Shaping a minibinder against an MmcQ/YjbR family protein

The starting design is a 69-residue minibinder that lays two helices against its target, an MmcQ/YjbR family DNA-binding protein from Bradymonadales.

Target sequence: MRQILCTFKTPDDYFEQLKRYNEHSRHGDTLAFLGAFGLRDGEVVRVGIIVESCQQRTDLHMRIVERRPSRVGAERGAPWRYQAVVTTEDAIWLQMFSSKMVTLKRVGHQSA

Starting binder: MKRIRIRLRAGRRRLRLRVRLPDGSPLAETIEESARIIERYRDLTSAEDAIQWLVDFVRQNVPDYEAEE

Co-folded model of the target and the binder:
């Protein structure tokens, strides 16, 4: 099983990117990532979500639901943009991780 | 002061949780949403572990709480 890392700088970055991923999606629990992988629709991958500023990580099983060419990705050697949904068994963990990021976002802003 | 009461059951685990938080605390939203998430998925094996996660989260972040299992 392939392992993919999705790294975000801060909780704000995490939520901003999730909003962009999900703007036109009906899946609700969707991540997108760039790559040169040979992943196909329906393939399950392990995704590590990392938020660097608060040193938080979660690992989820996700299913590929879309692959599209990416012009920005191609410039970085990662010509495909994949979209994936969390598996049913791991949906609880994605939602709980996101709830934790809401809390850490608020603490981080207050500390500045 | 906001008071939150949560009762959760998943598999063999039961939790009664009472939490007192300052008004406007960002933790209130996390705790309430986590409880809704766990209840929504209570038939999954992972929900038992998620109840433990919520207890641990409260223990680490909330000074004024009571938890019974």
């Amino acid at each position: 099983m392939r392992q993919i890392l999705c790294t975000f700088k801060t909780p704000d970055d995490y939520f901003e990117q999730l909003k962009r991923y999900n703007e036109h999606s009906r899946h609700g629990d969707t991540l997108a990532f760039l790559g040169a992988f040979g992943l196909r629709d329906g393939e399950v991958v392990r995704v590590g979500i990392i938020v660097e500023s608060c040193q938080q990580r979660t690992d989820l099983h996700m299913r590929i639901v879309e692959r599209r060419p990416s012009r920005v990705g191609a410039e970085r050697g990662a010509p495909w943009r994949y979209q994936a949904v969390v598996t049913t068994e791991d949906a609880i963990w994605l939602q709980m991780f996101s709830s934790k990021m809401v809390t850490l976002k608020r603490v981080g802003h207050q500390s500045a | 002061m906001k008071r939150i009461r949560i009762r959760l059951r998943a598999g063999r685990r039961r939790l009664r949780l009472r939490v007192r938080l300052p008004d406007g605390s960002p933790l209130a939203e996390t705790i309430e949403e986590s409880a809704r998430i766990i209840e929504r998925y209570r038939d999954l094996t992972s929900a038992e572990d998620a109840i433990q996660w919520l207890v641990d989260f409260v223990r680490q972040n909330v000074p004024d709480y009571e938890a019974e299992e």

The binder's first helix runs from Pro26 and Glu29, near target Arg106, to Ile37, Ile38 and Tyr41, around target Ile92 and Met96. After a loop, the second helix brings Ala50 and Trp53 against target Trp93 and Met96. Every structure and outcome here is computed, and none is measured. Each variant is compared with the reference, the best design so far.

1. Tyr41→Lys replaces a binder ring that rests on target Ala91 and Ile92. The variant ranks lower, and no reliable pose emerges. A flexible, charged lysine is probably a poor substitute for a broad ring on this nonpolar patch.

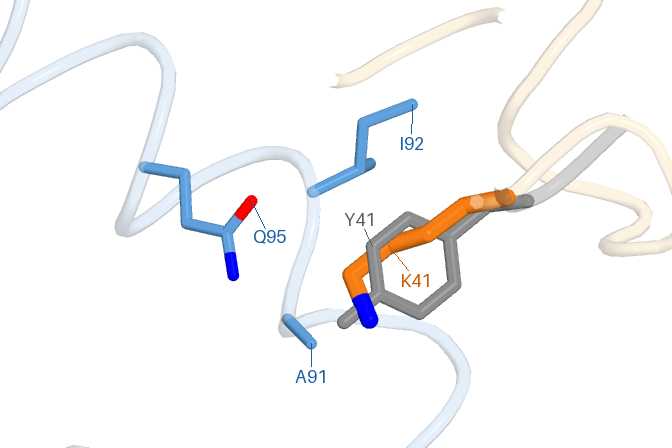
Tyr41→Lys beside target Ala91, Ile92 and Gln95, with the old side chain gray, the new one orange and target residues blue. These views use one predicted model apiece and draw its polar contacts as dashes; the text counts only contacts that most of the models share.

2. Pro26→Lys + Glu29→Met + Ile38→Met + Leu44→Val alters both ends of the interface. Pro26 touches target Arg106 and Glu29 forms a salt bridge with it, while Ile38 meets target Met96 and Leu44 meets Thr88 and Glu89. This combination ranks lower, with its placement uncertain. Trading an acid for a nearby lysine may disfavor the approach to Arg106, though any of the four mutations could contribute.

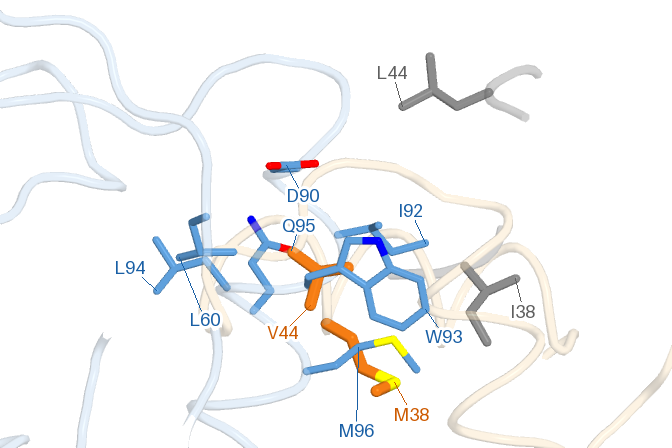
Ile38→Met + Leu44→Val laid onto the reference pose, near target Ile92, Trp93 and Met96.

3. Ala50→Ile enlarges a small side chain tucked against target Ile92, Trp93 and Met96. It ranks lower and cannot be placed with confidence. Isoleucine suits such neighbors chemically, so the likely trouble is a lack of room.

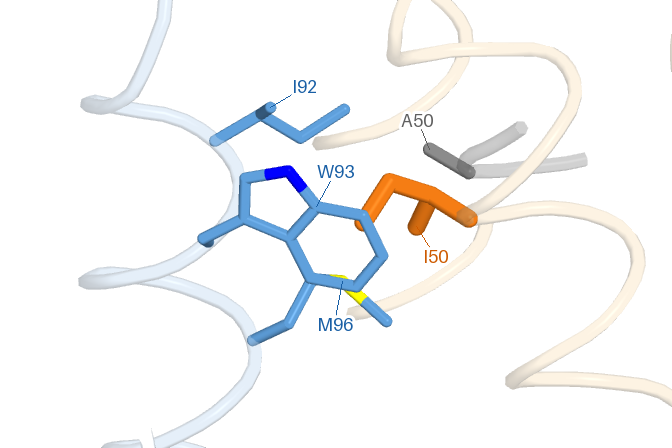
Ala50→Ile among target Ile92, Trp93 and Met96.

4. Glu29→Asp + Ile38→Val + Asp49→Pro + Phe57→Ile changes the partners of target Arg106, Met96 and Trp93, respectively, along with Phe57, which has no lasting contact. The ranking is essentially unchanged, and the starting design remains the reference. Asp29 keeps the salt bridge, Pro49 still leans on Trp93, Val38 only grazes Ile92 and Met96, and Ile57 stays clear. Most contacts survive, which may explain the tolerance.

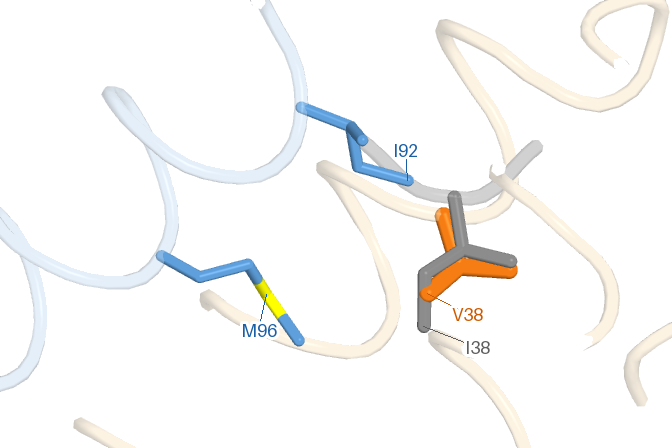
Ile38→Val next to target Ile92 and Met96.

5. Gln60→Glu puts a negative charge on the binder's second helix, at a position with no persistent target contact. The variant ranks higher and becomes the reference. Glu60 makes no lasting contact either, so the contacts leave this gain unexplained.

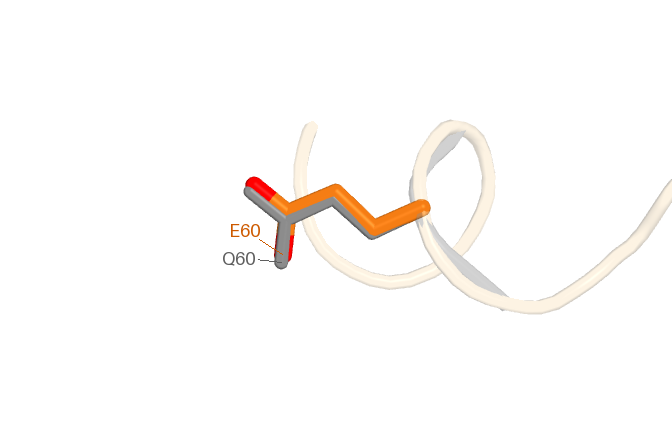
Gln60→Glu with the old binder laid onto the new pose and no target residue close enough to draw.

6. Pro26→Thr + Ile37→Met changes a proline that now touches target Val107 and an isoleucine nestled against target Ile92, Gln95 and Met96. The pair ranks much lower and yields no trustworthy pose. Both old residues have relatively rigid shapes, and losing either could loosen the fit.

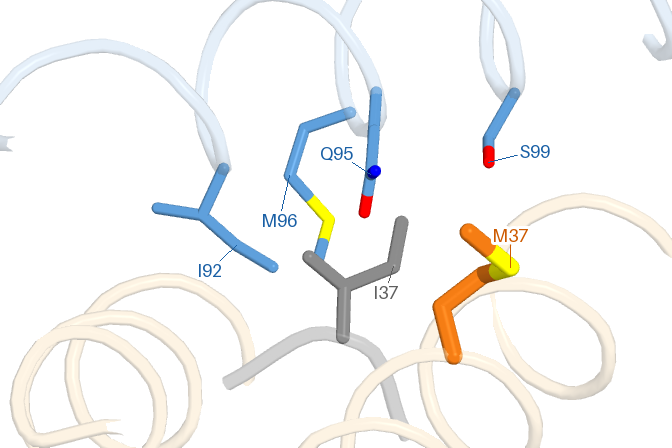
Ile37→Met near target Ile92, Gln95, Met96 and Ser99.

7. Glu33→Gln + Ile38→Glu + Tyr41→Glu + Ala47→Gly involves Glu33, which lies on target Ser99, and Tyr41, which covers target Ala91, Ile92 and Gln95. Ile38 brushes target Ile92 and Met96, and Ala47 brushes Ile92. The result ranks far lower, without a dependable pose. Two acids beside a nonpolar surface are a plausible cause, and glycine may also weaken the second helix.

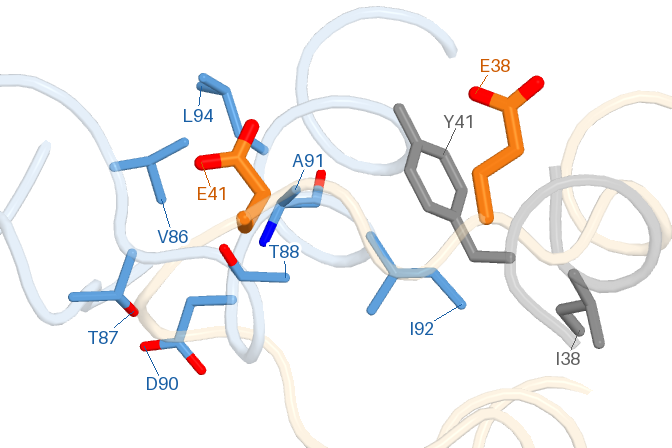
Tyr41→Glu + Ile38→Glu laid onto the reference pose, near target Asp90, Ala91 and Ile92.

8. In Ser34→Arg + Arg40→Lys + Tyr41→Ile + Ser46→Tyr, the first two positions lightly touch target Met96 and Gln95, respectively. Tyr41 sits over target Ile92, and Ser46 hydrogen-bonds to the backbone of target Glu89. This variant ranks much lower, and its pose is unresolved. Crowding at the two serine sites or loss of the ring at 41 could be responsible.

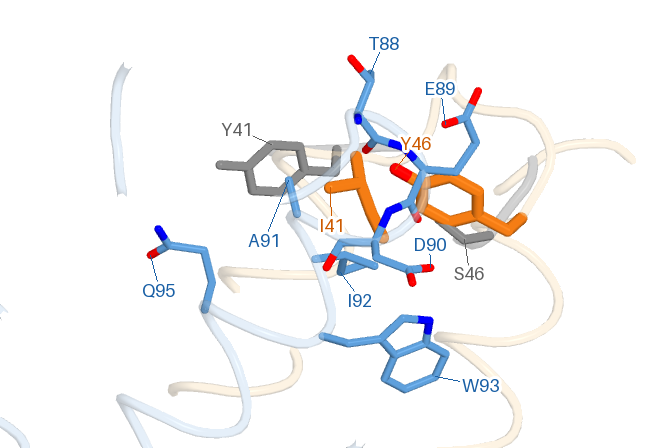
Ser46→Tyr + Tyr41→Ile laid onto the reference pose, near target Glu89, Ile92 and Trp93.

9. Ser46→Arg removes the hydroxyl that bonds to the backbone of target Glu89. On its own it ranks lower, leaving no convincing pose. Target Glu89 and Asp90 might seem to invite a positive charge, but a compact serine probably suits the start of this binder helix better.

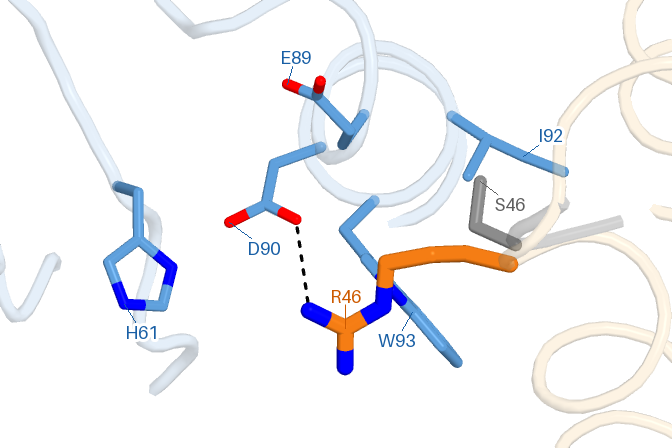
Ser46→Arg near target Glu89, Asp90 and Trp93.

10. Ser34→Arg + Tyr41→Phe + Leu44→Met + Asp49→Asn changes the binder residues that meet target Met96, Ile92, Thr88 and Trp93, in that order. Together they rank far lower, with no secure placement. Three swaps are chemically mild, which casts suspicion on Arg34, also present in variant 8. It is never tested alone, however.

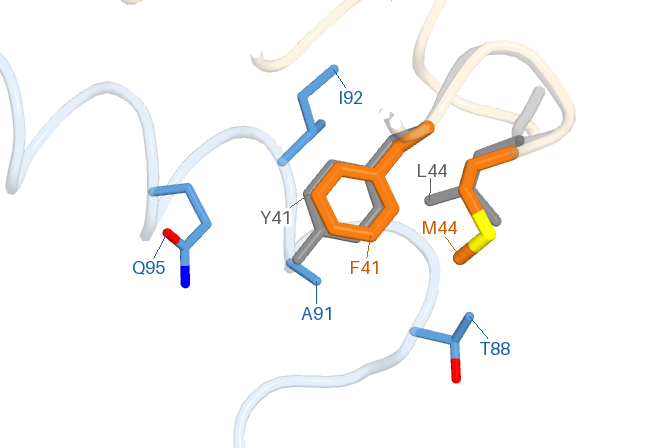
Tyr41→Phe + Leu44→Met laid onto the reference pose, near target Thr88, Ala91, Ile92 and Gln95.

11. Pro26→Met + Glu29→Asp replaces the proline against target Val107 and shortens the acid paired with target Arg106. The design ranks much lower, and where it sits is unclear. Asp29 keeps its salt bridge in variant 4, so losing proline near the start of the helix is the likelier problem, although the backgrounds differ.

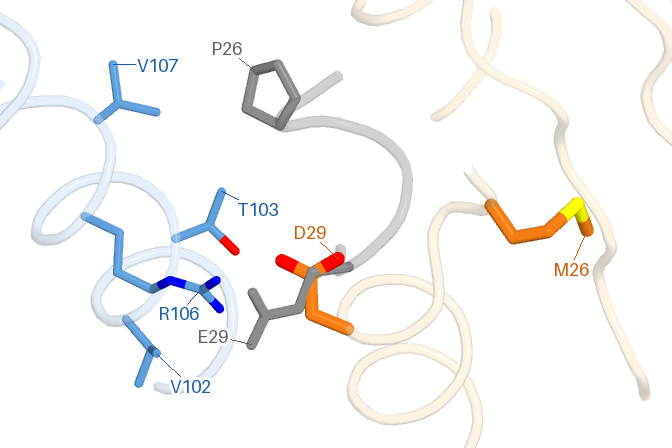
Glu29→Asp + Pro26→Met laid onto the reference pose, near target Thr103, Arg106 and Val107.

12. Ile37→Met, by itself, changes the side chain fitted against target Ile92, Gln95 and Met96. It ranks lower and gives no firm pose. Methionine is also hydrophobic, so isoleucine's branched shape seems to matter. The drop is smaller than in variant 6, suggesting that Pro26→Thr adds a cost there.

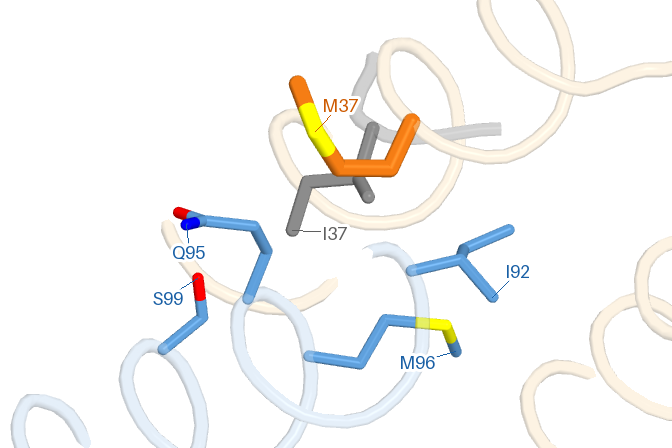
Ile37→Met facing target Ile92, Gln95, Met96 and Ser99.

13. Pro26→Leu + Ile37→Tyr puts larger residues at the contact with target Val107 and the site between target Ile92, Gln95 and Met96. Far lower is where this pair ranks, with no credible pose. Tyrosine may be too bulky for the site, though the lost proline could matter as well.

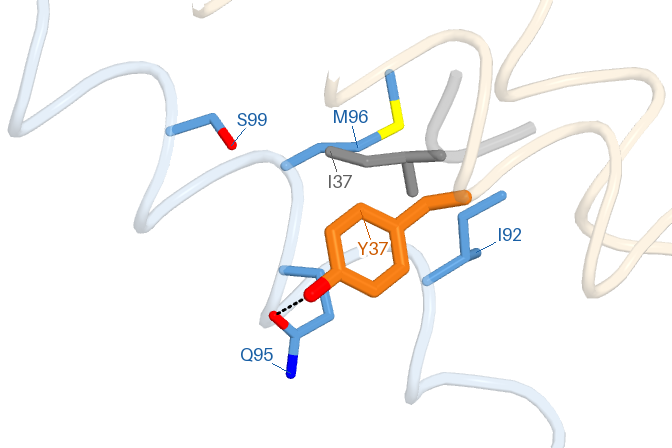
Ile37→Tyr near target Ile92, Gln95, Met96 and Ser99.

14. Ser34→Gln + Trp53→Glu lengthens a serine that only skims target Met96 and replaces a large ring lying on target Trp93 and Met96. The variant ranks much higher and takes over as the reference. Gln34 rests on Met96 and hydrogen-bonds to its backbone. Glu53 still contacts Trp93 and Met96 and adds a salt bridge to target Lys100. Elsewhere, binder Pro26 and Thr30 gain contacts with target Arg106 and Ser99, while Leu44 leaves target Thr88. Both new side chains combine packing with a polar bond, a likely benefit, but their shares cannot be separated.

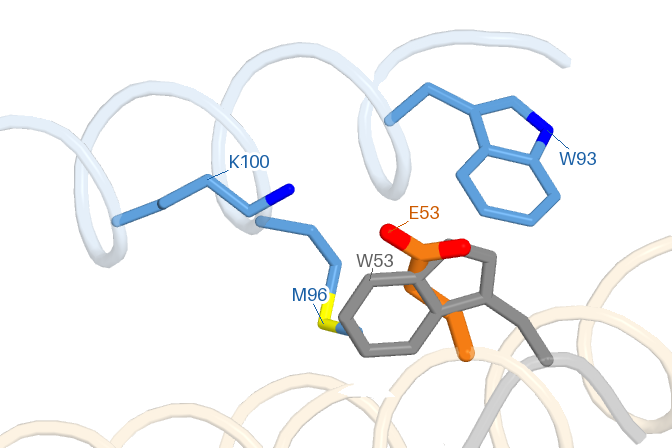
Trp53→Glu beside target Trp93, Met96 and Lys100.

15. Ser46→Arg + Ala47→Leu + Ala50→Leu + Phe57→Leu reworks the second helix. In the reference, Ser46 lies on target Trp93, Ala47 grazes Ile92, Ala50 meets both, and Phe57 rests on target Lys100. The set ranks far lower and has no reliable pose. Enlarging three small residues probably hinders close approach, consistent with variants 3 and 9.

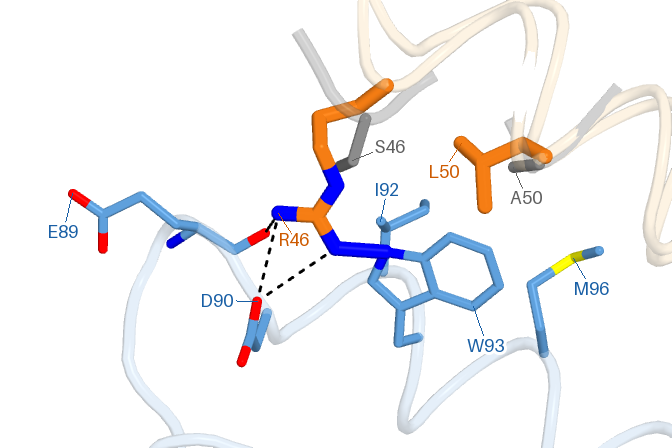
Ala50→Leu + Ser46→Arg near target Glu89, Ile92, Trp93 and Met96.

16. Leu27→Met + Glu33→Asn + Asp49→Glu + Glu60→Tyr mostly involves the interface's edges. Leu27 and Glu33 lightly touch target Thr103 and Ser99, respectively, Asp49 leans on target Trp93, and Glu60 has no stable partner. This variant ranks higher, and all four mutations carry forward. In a shifted pose, Met27 lies across target Thr103 and Val107, Glu49 forms a salt bridge with target Arg46, and Asn33 makes no lasting contact. Tyr60 hydrogen-bonds to the backbone of target Ser53 and rests on Cys54 and Gln55. Binder Gln34 gains target Lys100, and Tyr41 and Leu44 gain Trp93, while Thr30 loses Ser99 and Ile37 loses Gln95. The wider footprint probably helps, though no single mutation can take the credit.

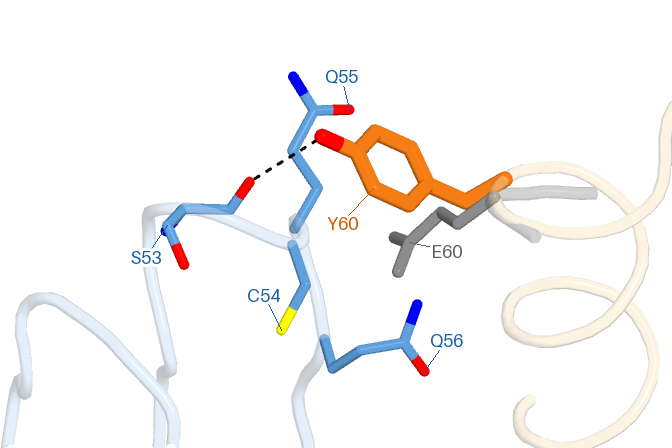
Glu60→Tyr with the old binder laid onto the new pose, near target Ser53, Cys54, Gln55 and Gln56.

17. Met27→Lys + Ile37→Leu + Leu44→Arg + Ala50→Ile changes four nonpolar contacts. Met27 covers target Thr103 and Val107, Ile37 meets Ile92 and Met96, Leu44 meets Glu89 and Trp93, and Ala50 sits on Trp93. The combination ranks much lower, with its pose in doubt. It adds charge at two packing sites and alters positions 37 and 50, both already sensitive, so several causes are plausible.

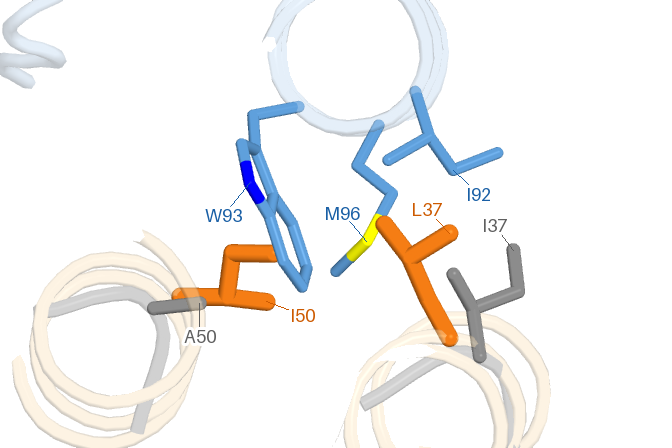
Ile37→Leu + Ala50→Ile laid onto the reference pose, near target Ile92, Trp93 and Met96.

18. Leu44→Ser + Ser46→Arg replaces two binder residues that touch target Trp93, with Leu44 also against target Glu89. The pair ranks far lower. In a shifted pose, Ser44 hydrogen-bonds to the Glu89 backbone, and Arg46 stays on Trp93 while forming a salt bridge with target Asp90. Binder Glu29 regains target Arg106, and Ile37 and Tyr41 reach Gln95. However, Gln34 loses target Lys100, Ile37 loses Ile92, and Tyr41 loses Trp93. The new polar bonds apparently fail to repay the lost packing.

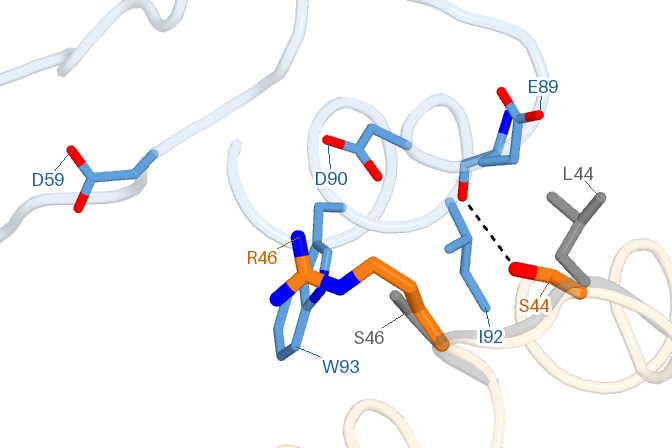
Ser46→Arg + Leu44→Ser with the old binder laid onto the new pose, near target Glu89, Asp90 and Trp93.

The best design overall is variant 16, which ranks far higher than the start and has a confidently predicted interface. It carries Leu27→Met + Glu33→Asn + Ser34→Gln + Asp49→Glu + Trp53→Glu + Gln60→Tyr.

Final binder: MKRIRIRLRAGRRRLRLRVRLPDGSPMAETIENQARIIERYRDLTSAEEAIQELVDFVRYNVPDYEAEE

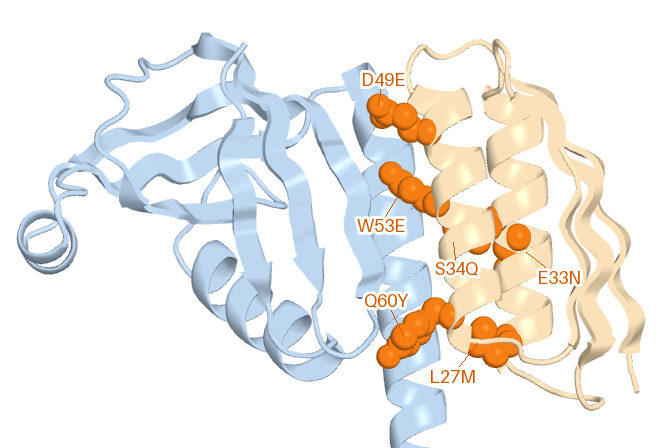
The final complex, with the target pale blue, the binder pale orange and side chains that differ from the start as orange spheres.

For this target, the predictions favor close nonpolar packing around Ile92, Trp93 and Met96. The binder supplies it with a branched Ile37, a ring at Tyr41, hydrophobic Ile38 and Leu44, and small residues at 46, 47 and 50 that appear to let Trp93 come close. Farther along, Thr30 hydrogen-bonds to target Thr103, Met27 covers Thr103 and Val107, and Phe57 rests on Gln56, Lys100 and Leu104.

Around that core, the predictions favor side chains that reach polar partners: Gln34 to the target's Met96 backbone, Glu49 to its Arg46, and Tyr60 to its Ser53 backbone. Binder Glu53 ends up hydrogen-bonded to target Thr58, no longer paired with Lys100 and close to the like charge of Asp59. These residues arrive in groups, so their individual worth is uncertain.

The predictions argue against a charge at binder position 41, bulk at 46 or 50, and replacing Ile37. Keeping Pro26 also looks prudent, though it is only ever changed alongside other residues. A new salt bridge is not expected to help if it comes at the cost of packing on target Ile92 and Trp93.